# Side-chain replacements in a minibinder against bacterial 8-oxo-dGTP diphosphatase

The target is a bacterial 8-oxo-dGTP diphosphatase: MRRKIRVVGAMIERDGKYLITQRPARASLPLLWEFPGGRVEPGETDEEALARELSEEMGIEVAVGPRVIHVEHAYESYDIDFCVYRCRHVDGVIQHQGVNDHRWVSPHELDDYEFPAADEKTIAKLLGL

The starting design is an 82-residue minibinder: NNEEREEKKEFIYYKGFRANRLLLQKAIAEGFTPEEVKRLKEIFMEKFEKNVAKDLKLTDEEIEQKLAEIEKEALEEVIAAR

Computed backbone of the complex, before any changes:
């Protein structure tokens, strides 16, 4: 049975722009950009995982809304189930605690950034492709 | 090494999905119809999955070359169908 890893991401919008974050230089897939989030740990709901990841990575609090994008991607040894939730930034100033950098980008500015495969699928869905 | 294989597979798919997305955006800007854009996506992804995604021995340069070839072939097929 193939291993399945559940990953959650946050679509945080401000004035027509979306928050993206850059992976640390020492992490796997270094310096690629992504929608902020991470793995769901045993015993967590998606909402709990998002709240934890955003607090750990950036020191912010969000209100988690509905799931807006769902993608699946198969790797050789495991599958990724990636769920993106609309979130509203509630509190905290973005700090770079677990990310290298962040940007607020309009949809057309996404072309300027490199993303992991799952995030590229997410972007395609966001753009209606 | 399983970790290295997974990183390579991730990189190949990132390159493929990104190349496809950029191709489709360019086609829209150049006036391809929605039907042509959909067809372009289907052709590109089929060729990518068949010819590139499974070959973990490809160098970065070889991946780029194959993606460029697939882009050209997909465009030629869609244009020829006009």
């Amino acid at each position: 049975m193939r291993r399945k890893i559940r990953v959650v991401g946050a679509m945080i919008e401000r004035d027509g722009k979306y928050l993206i974050t850059q992976r640390p230089a020492r992490a796997s897939l270094p310096l690629l950009w992504e929608f902020p989030g991470g793995r769901v740990e045993p015993g967590e709901t998606d909402e709990e995982a998002l709240a934890r990841e955003l607090s750990e990575e950036m020191g912010i609090e969000v209100a988690v809304g509905p799931r807006v994008i769902h993608v699946e991607h198969a790797y050789e040894s495991y599958d990724i189930d990636f769920c993106v939730y609309r979130c509203r930034h509630v509190d905290g100033v973005i700090q770079h605690q677990g990310v290298n950098d962040h940007r607020w980008v309009s949809p057309h500015e996404l072309d300027d950034y490199e993303f992991p495969a799952a995030d590229e699928k997410t972007i395609a869905k966001l753009l209606g492709l | 090494n399983n970790e290295e294989r997974e990183e390579k597979k991730e990189f190949i798919y990132y390159k493929g999905f990104r190349a496809n997305r950029l191709l489709l955006q360019k086609a829209i800007a150049e006036g391809f119809t929605p039907e042509e854009v959909k067809r372009l996506k289907e052709i590109f992804m089929e060729k990518f999955e068949k010819n590139v995604a499974k070959d973990l021995k490809l160098t970065d340069e070889e991946i780029e070359q194959k993606l460029a070839e697939i882009e050209k072939e997909a465009l030629e097929e869609v244009i020829a169908a006009r």

All structures and effects here are computed, not measured, and each outcome comes from comparing predicted interfaces.

## The target's H73 strand and E76 loop

Carrying Y13D, the first mutant is probably a far weaker binder than the starting design. Y13, on the binder's first helix, rests against the target's H73, and with aspartate there, no reliable binding pose emerges. Trading a large ring for a short, charged side chain appears costly in this sequence.

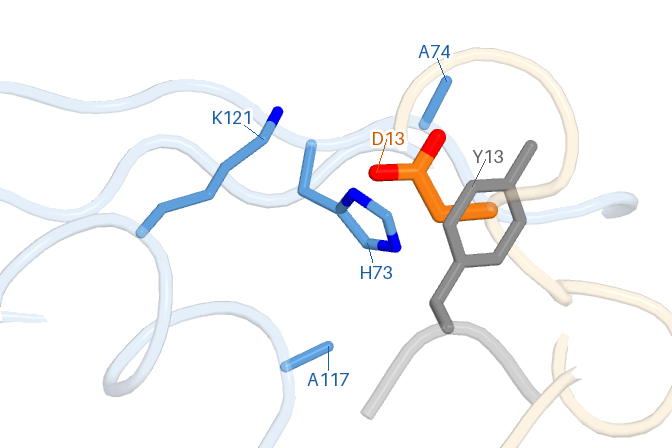
Y13D laid onto the earlier design's pose, with the old side chain gray, the new one orange, and target residues H73, A74, A117 and K121 blue. Only one of the repeated predictions is pictured each time, with dashes for its possible hydrogen bonds; a bond that most other predictions lack is treated as absent in the text.

Against the target, the R5Q mutant is predicted to perform on par with the starting design. Glutamine gives up R5's salt bridge to target E76, and the binder's K9 also leaves that glutamate. These contacts near the start of the helix seem dispensable, but with no gain, R5 stays.

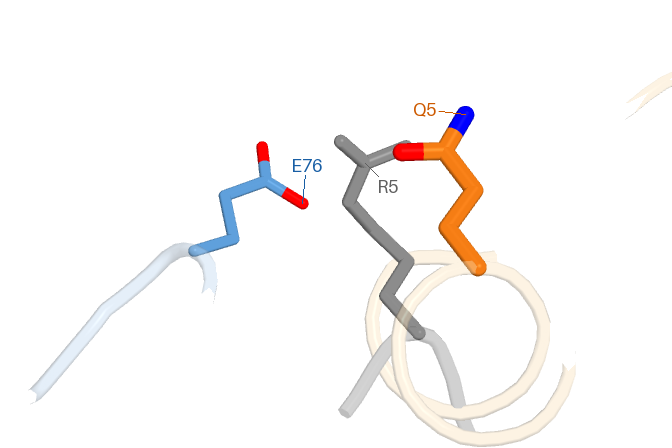
R5Q beside target residue E76.

K9R, E10S and L22R together versus the starting design: the predicted advantage goes to the starting design. Originally, K9 touches target E76, L22 touches target D111, and E10 hydrogen-bonds to the target's Y75 and A117 backbone. Serine may be too short for those bonds, but the mutant's placement is uncertain and no single replacement can be blamed.

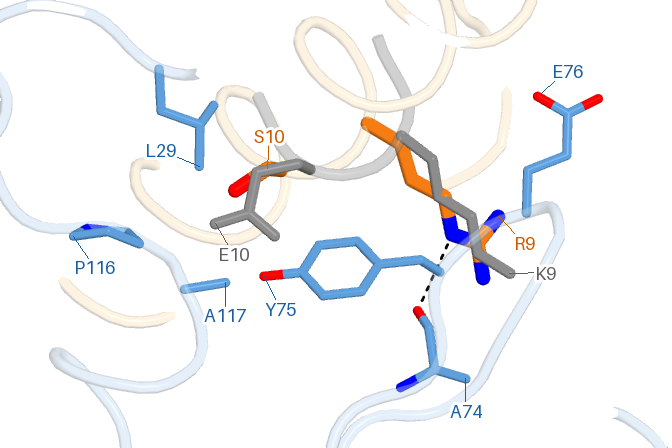
E10S and K9R with target residues L29, Y75, E76, P116 and A117.

## Along the binder's first helix

In this binder, combining E6L, Y14V and R21Q sharply reduces predicted binding. E6 normally hydrogen-bonds to target S77, Y14 covers the target stretch from E114 to A117, and R21 forms salt bridges with target D111 and E120. The mutant removes two charges and a ring at once, and has no dependable pose to show which loss matters most.

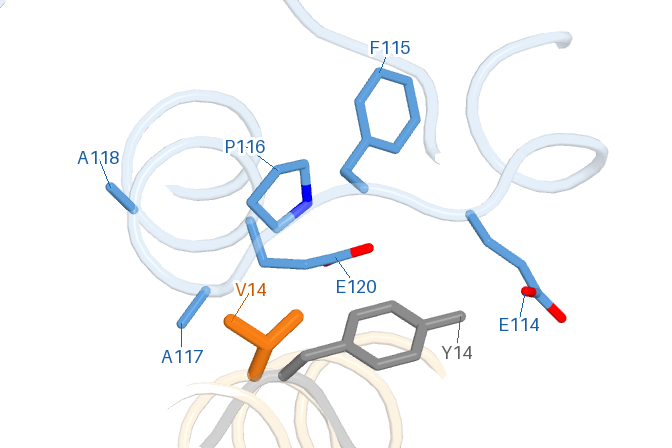
Y14V laid onto the earlier design's pose, near target residues E114, F115, P116, A117 and E120.

With Y13S, the binder probably binds about as well as the starting design. Serine only grazes the target's H73 and A117, while the binder's Y14 gains a hydrogen bond to target E114 and a few other contacts fall away. The ring at position 13 therefore looks unnecessary, though serine is not adopted.

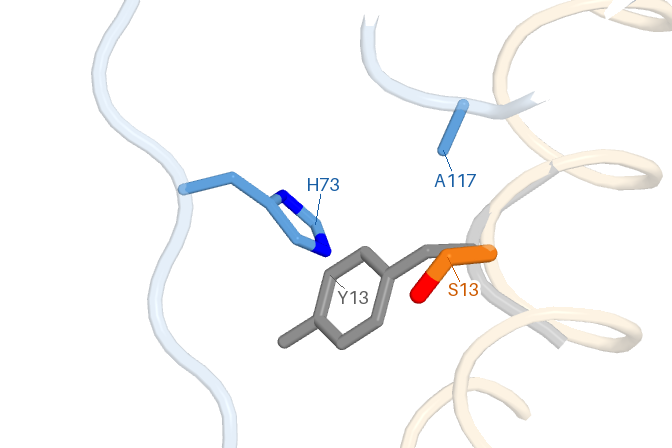
Y13S next to target residues H73 and A117.

The mutant with E6F, E7L and L24Q is expected to perform worse than the starting design. It replaces the binder residues that hydrogen-bond to target S77 (E6) and lean on target L129 (L24), plus E7, which has no lasting contact. It cannot be placed with confidence, so the cause stays open.

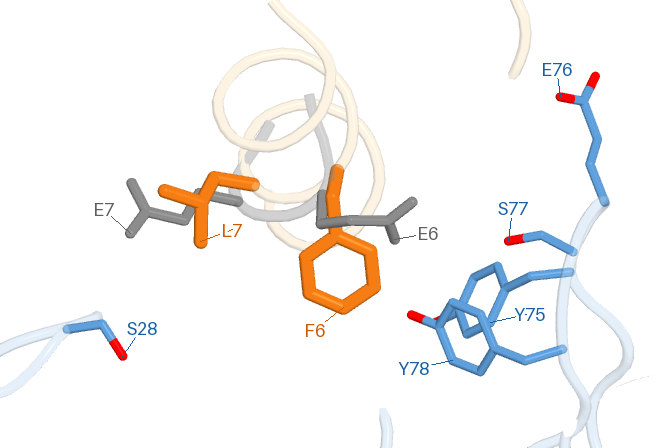
E6F and E7L with target residues S28, Y75, E76, S77 and Y78.

Q25E versus the starting design: the prediction favors the starting design. The binder's Q25 just brushes target D111, L127 and L129, and the mutant finds no convincing pose. A plausible reason is repulsion between the new glutamate and D111.

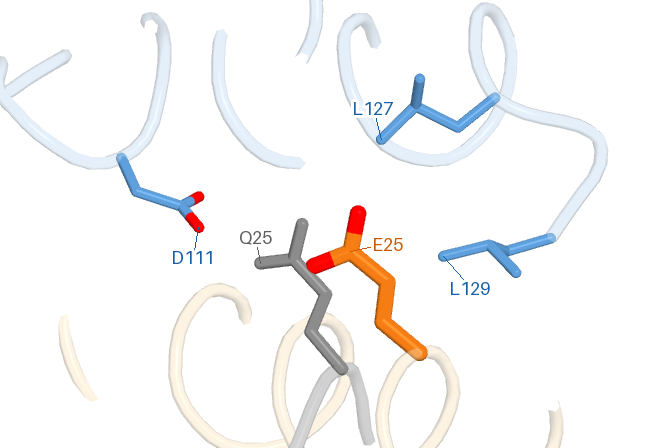
Q25E near target residues D111, L127 and L129.

In this binder, F17Y leaves predicted binding essentially unchanged. Phenylalanine lies against target H73, A117 and K121, while tyrosine trades H73 for E120 and hydrogen-bonds to K121. The binder's K9 also loses target E76, so gains and losses may cancel.

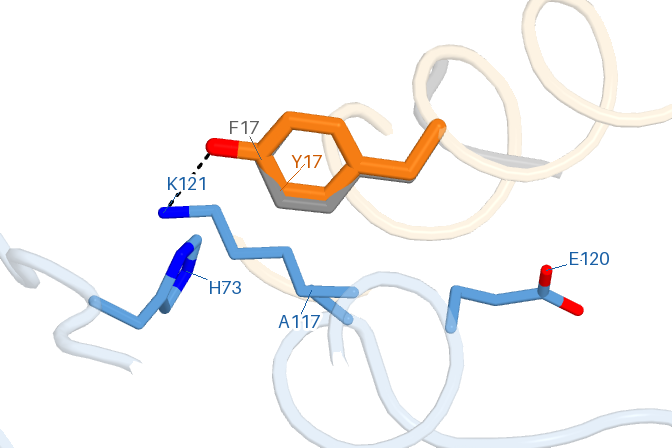
F17Y among target residues H73, A117, E120 and K121.

## The binder's periphery and the face toward H73

Carrying L56N, the binder is probably no stronger or weaker than the starting design, still the best design so far. Position 56 lies in a binder loop where neither side chain keeps a contact with the target, which fits the lack of effect.

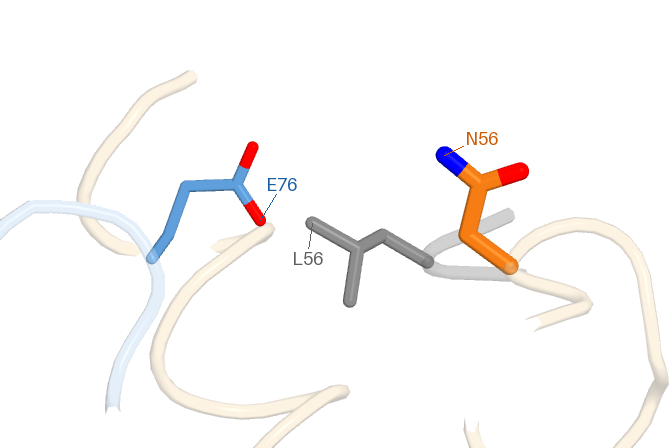
L56N and target residue E76.

Against the target, the mutant combining Y13D, N20L and N51T is predicted to perform better, and it becomes the best design so far. D13 keeps tyrosine's contact with target H73 and adds a hydrogen bond to it, while the binder's K15 gains a salt bridge to target E114.

Y13D alone fares very badly, so N20L, N51T or both must make the difference. Neither position holds a target contact before or after. They might stabilize the binder's first and second helices, where they respectively sit, but the contacts don't explain the rescue.

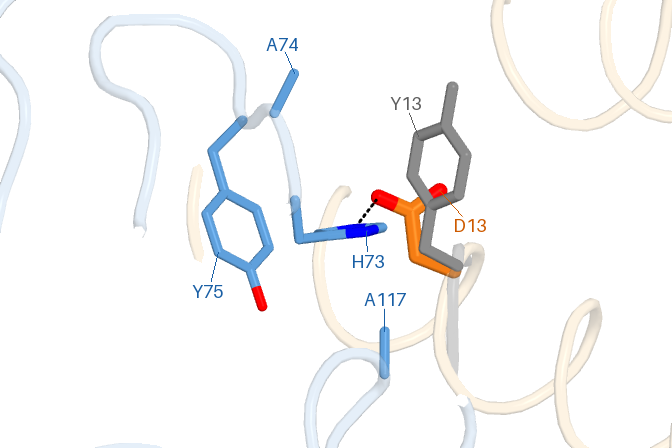
Y13D with target residues H73, A74, Y75 and A117.

## The two ends of the interface

K9S versus the best design so far: a predicted tie, so K9 stays. Lysine stretches along target Y75 and E76, which serine scarcely reaches. As with R5Q, a long basic side chain beside this loop seems optional.

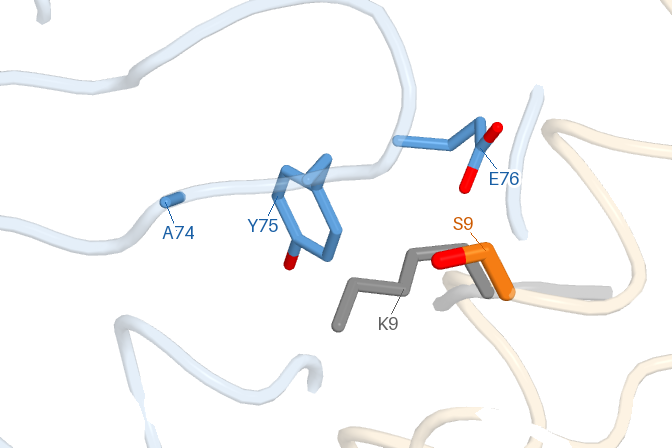
K9S beside target residues A74, Y75 and E76.

In this binder, L22K reduces modelled binding. Leucine sits against target D111, and although lysine could in principle pair with that aspartate, it hardly makes contact. The salt bridge from binder K15 to target E114 also disappears. An opposite charge nearby apparently does not make up for the lost packing.

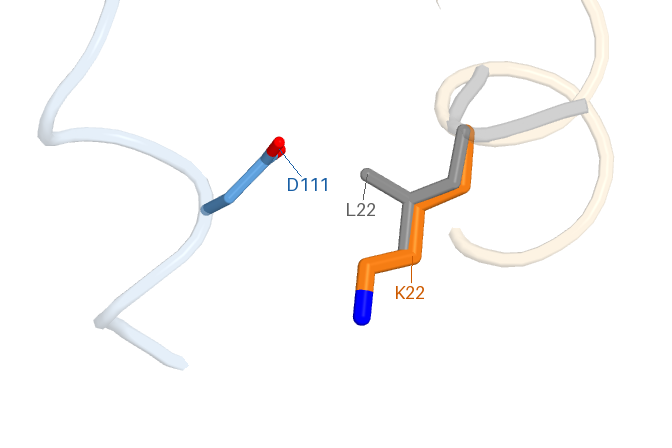
L22K next to target residue D111.

With E6Y, the binder probably matches the best design so far, and the replacement is not kept. E6's hydrogen bonds to target E76 and S77 give way to a glancing contact with target S28 and L29. The binder's E7 now hydrogen-bonds to the E76 backbone, which may compensate despite bringing like charges together.

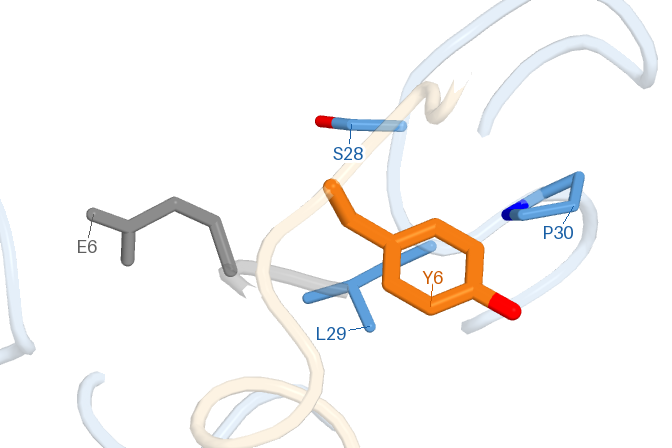
E6Y, with the old binder laid onto the new pose, near target residues S28, L29 and P30.

## The target surface from D111 to K121

The F17Y mutant, made this time with D13, L20 and T51 present, is predicted to outperform the best design so far and takes its place. Tyrosine retains phenylalanine's contacts with target H73 and K121 and extends to E120. The earlier, neutral F17Y gives up H73 as it gains E120, so keeping both may be what helps here.

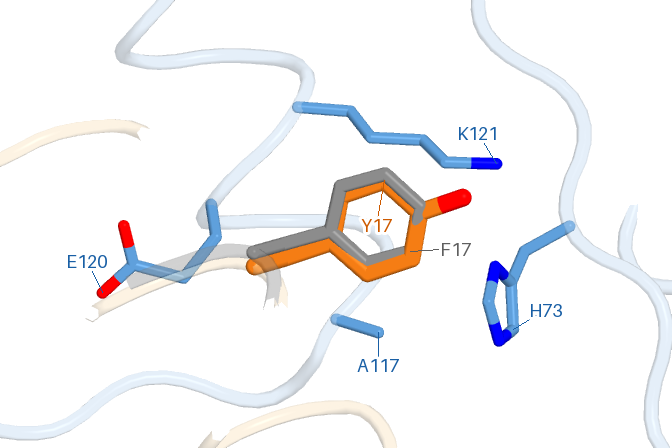
F17Y with target residues H73, A117, E120 and K121.

Y17F, L22I and I79L together versus the best design so far: a large predicted advantage to the existing design. F17 loses target E120, I22 touches target D111 as leucine does, and position 79, on the binder's third helix, makes no lasting contact either way. Undoing the previous gain likely accounts for part of the drop, but the contacts don't explain its size.

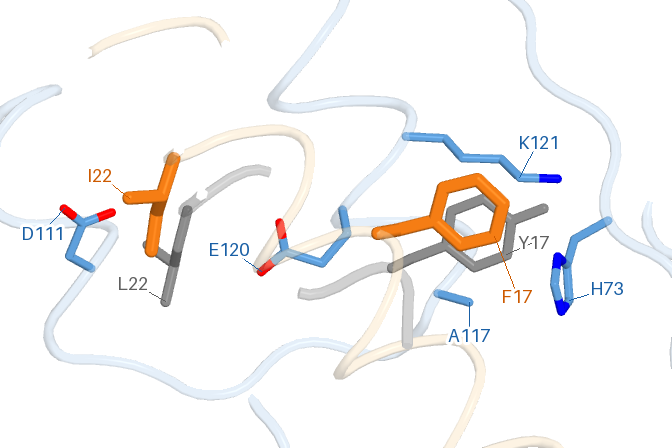
Y17F and L22I with target residues H73, D111, A117, E120 and K121.

In this binder, R18F greatly reduces expected binding. R18 hydrogen-bonds to the target backbone at D111 and Y113 and lies against E114 and E120. Phenylalanine offers neither side-chain hydrogen-bond donors nor a positive charge for this acidic patch, which may be why the mutant has no well-defined pose.

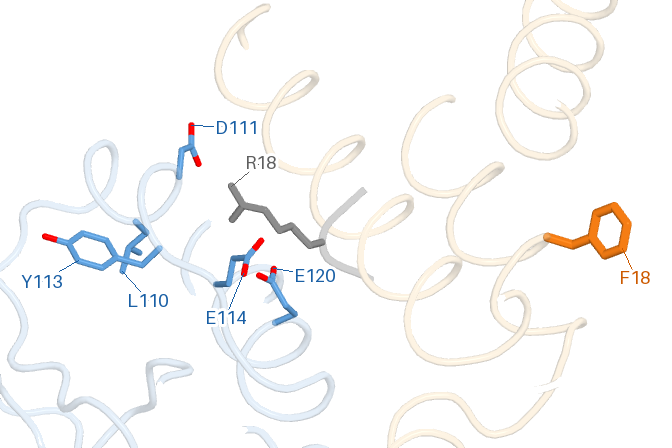
R18F laid onto the earlier design's pose, among target residues L110, D111, Y113, E114 and E120.

Carrying Y14R, the binder is probably far stronger than the best design so far, and the replacement is carried forward. Like tyrosine, arginine lies across target L32, E114, F115 and P116, but it turns the hydrogen bond with E114 into a salt bridge. The binder's E10 also regains its hydrogen bonds to target Y75 and the A117 backbone. Arginine seems to suit this site because its long stem preserves the packing while its tip pairs with the acid.

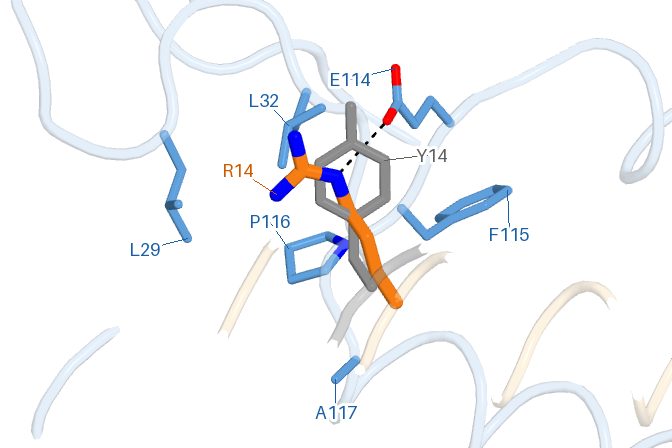
Y14R against target residues L29, L32, E114, F115, P116 and A117.

Against the target, the mutant with D13E, Y17F and Q25M is predicted to perform far worse than the best design so far. E13 still hydrogen-bonds to target H73, F17 adds contacts with target A117 and E120, and position 25 shifts from target L129 to D111 and L127. Elsewhere, binder E6 loses target Y78 and binder L56 loses target E76. Nothing here clearly explains so large a drop or singles out one replacement.

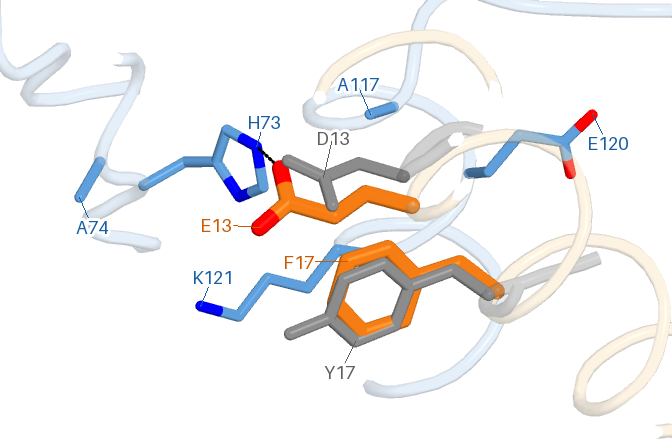
Y17F and D13E with target residues H73, A74, A117, E120 and K121.

R21Q versus the best design so far: the prediction strongly favors keeping arginine. R21 bridges target D111 and E120 and rests on I123, whereas the shorter, neutral glutamine lies against L129 instead. Losing the salt bridges is the likely cause, and it may also contribute to the poor result of the earlier triple mutant containing R21Q.

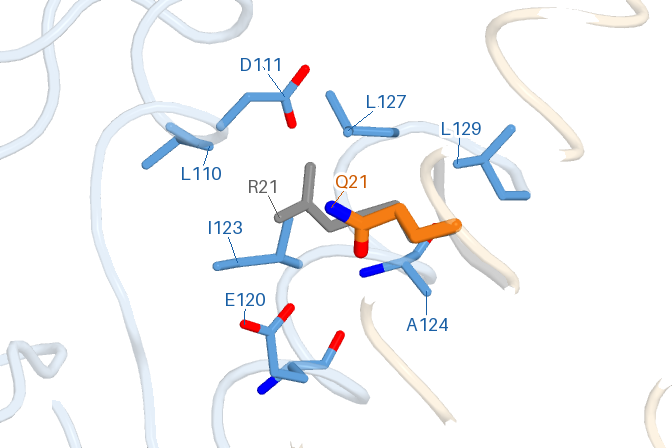
R21Q near target residues D111, E120, I123 and L129.

## The whole interface

The best design overall carries Y13D, Y14R, F17Y, N20L and N51T. Its interface is modelled with confidence, and it is predicted to bind far better than the starting design.

Its sequence is: NNEEREEKKEFIDRKGYRALRLLLQKAIAEGFTPEEVKRLKEIFMEKFEKTVAKDLKLTDEEIEQKLAEIEKEALEEVIAAR

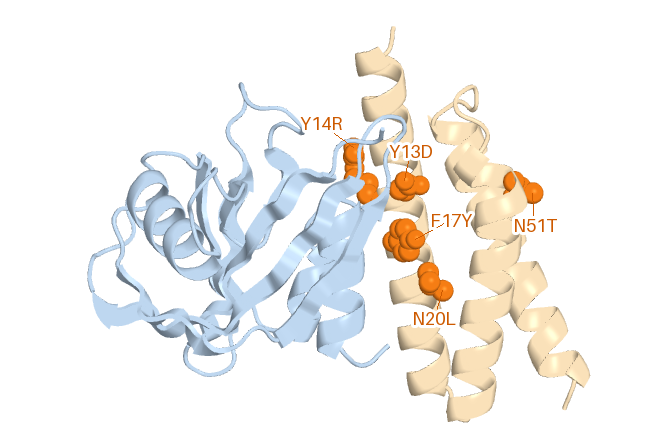
The final complex, with the target pale blue, the binder pale orange and the side chains that differ from the start as orange spheres.

The predictions favor a helix that presents long, positive side chains to the target's acidic D111, E114 and E120. Binder R14 pairs with E114 while covering the adjoining loop, R18 hydrogen-bonds to the target backbone and pairs with E120, and R21 spans D111 and E120. Binder K15 adds another salt bridge to E114.

Beside these, the predictions favor tyrosine at binder position 17, against target H73 and K121, and leucine at 22. Aspartate at 13 can hydrogen-bond to H73, but is favored only in the company of L20 and T51, and tyrosine's advantage at 17 also appears only in that background. Binder E10 hydrogen-bonds to target Y75 and A117, though it is never replaced alone. Positions 5, 6 and 9, facing the target's E76 loop, tolerate the single replacements tried.

The changes to avoid, by these predictions, are removing the charge at binder position 18 or 21, putting lysine at 22, and placing glutamate at 25 near the target's D111.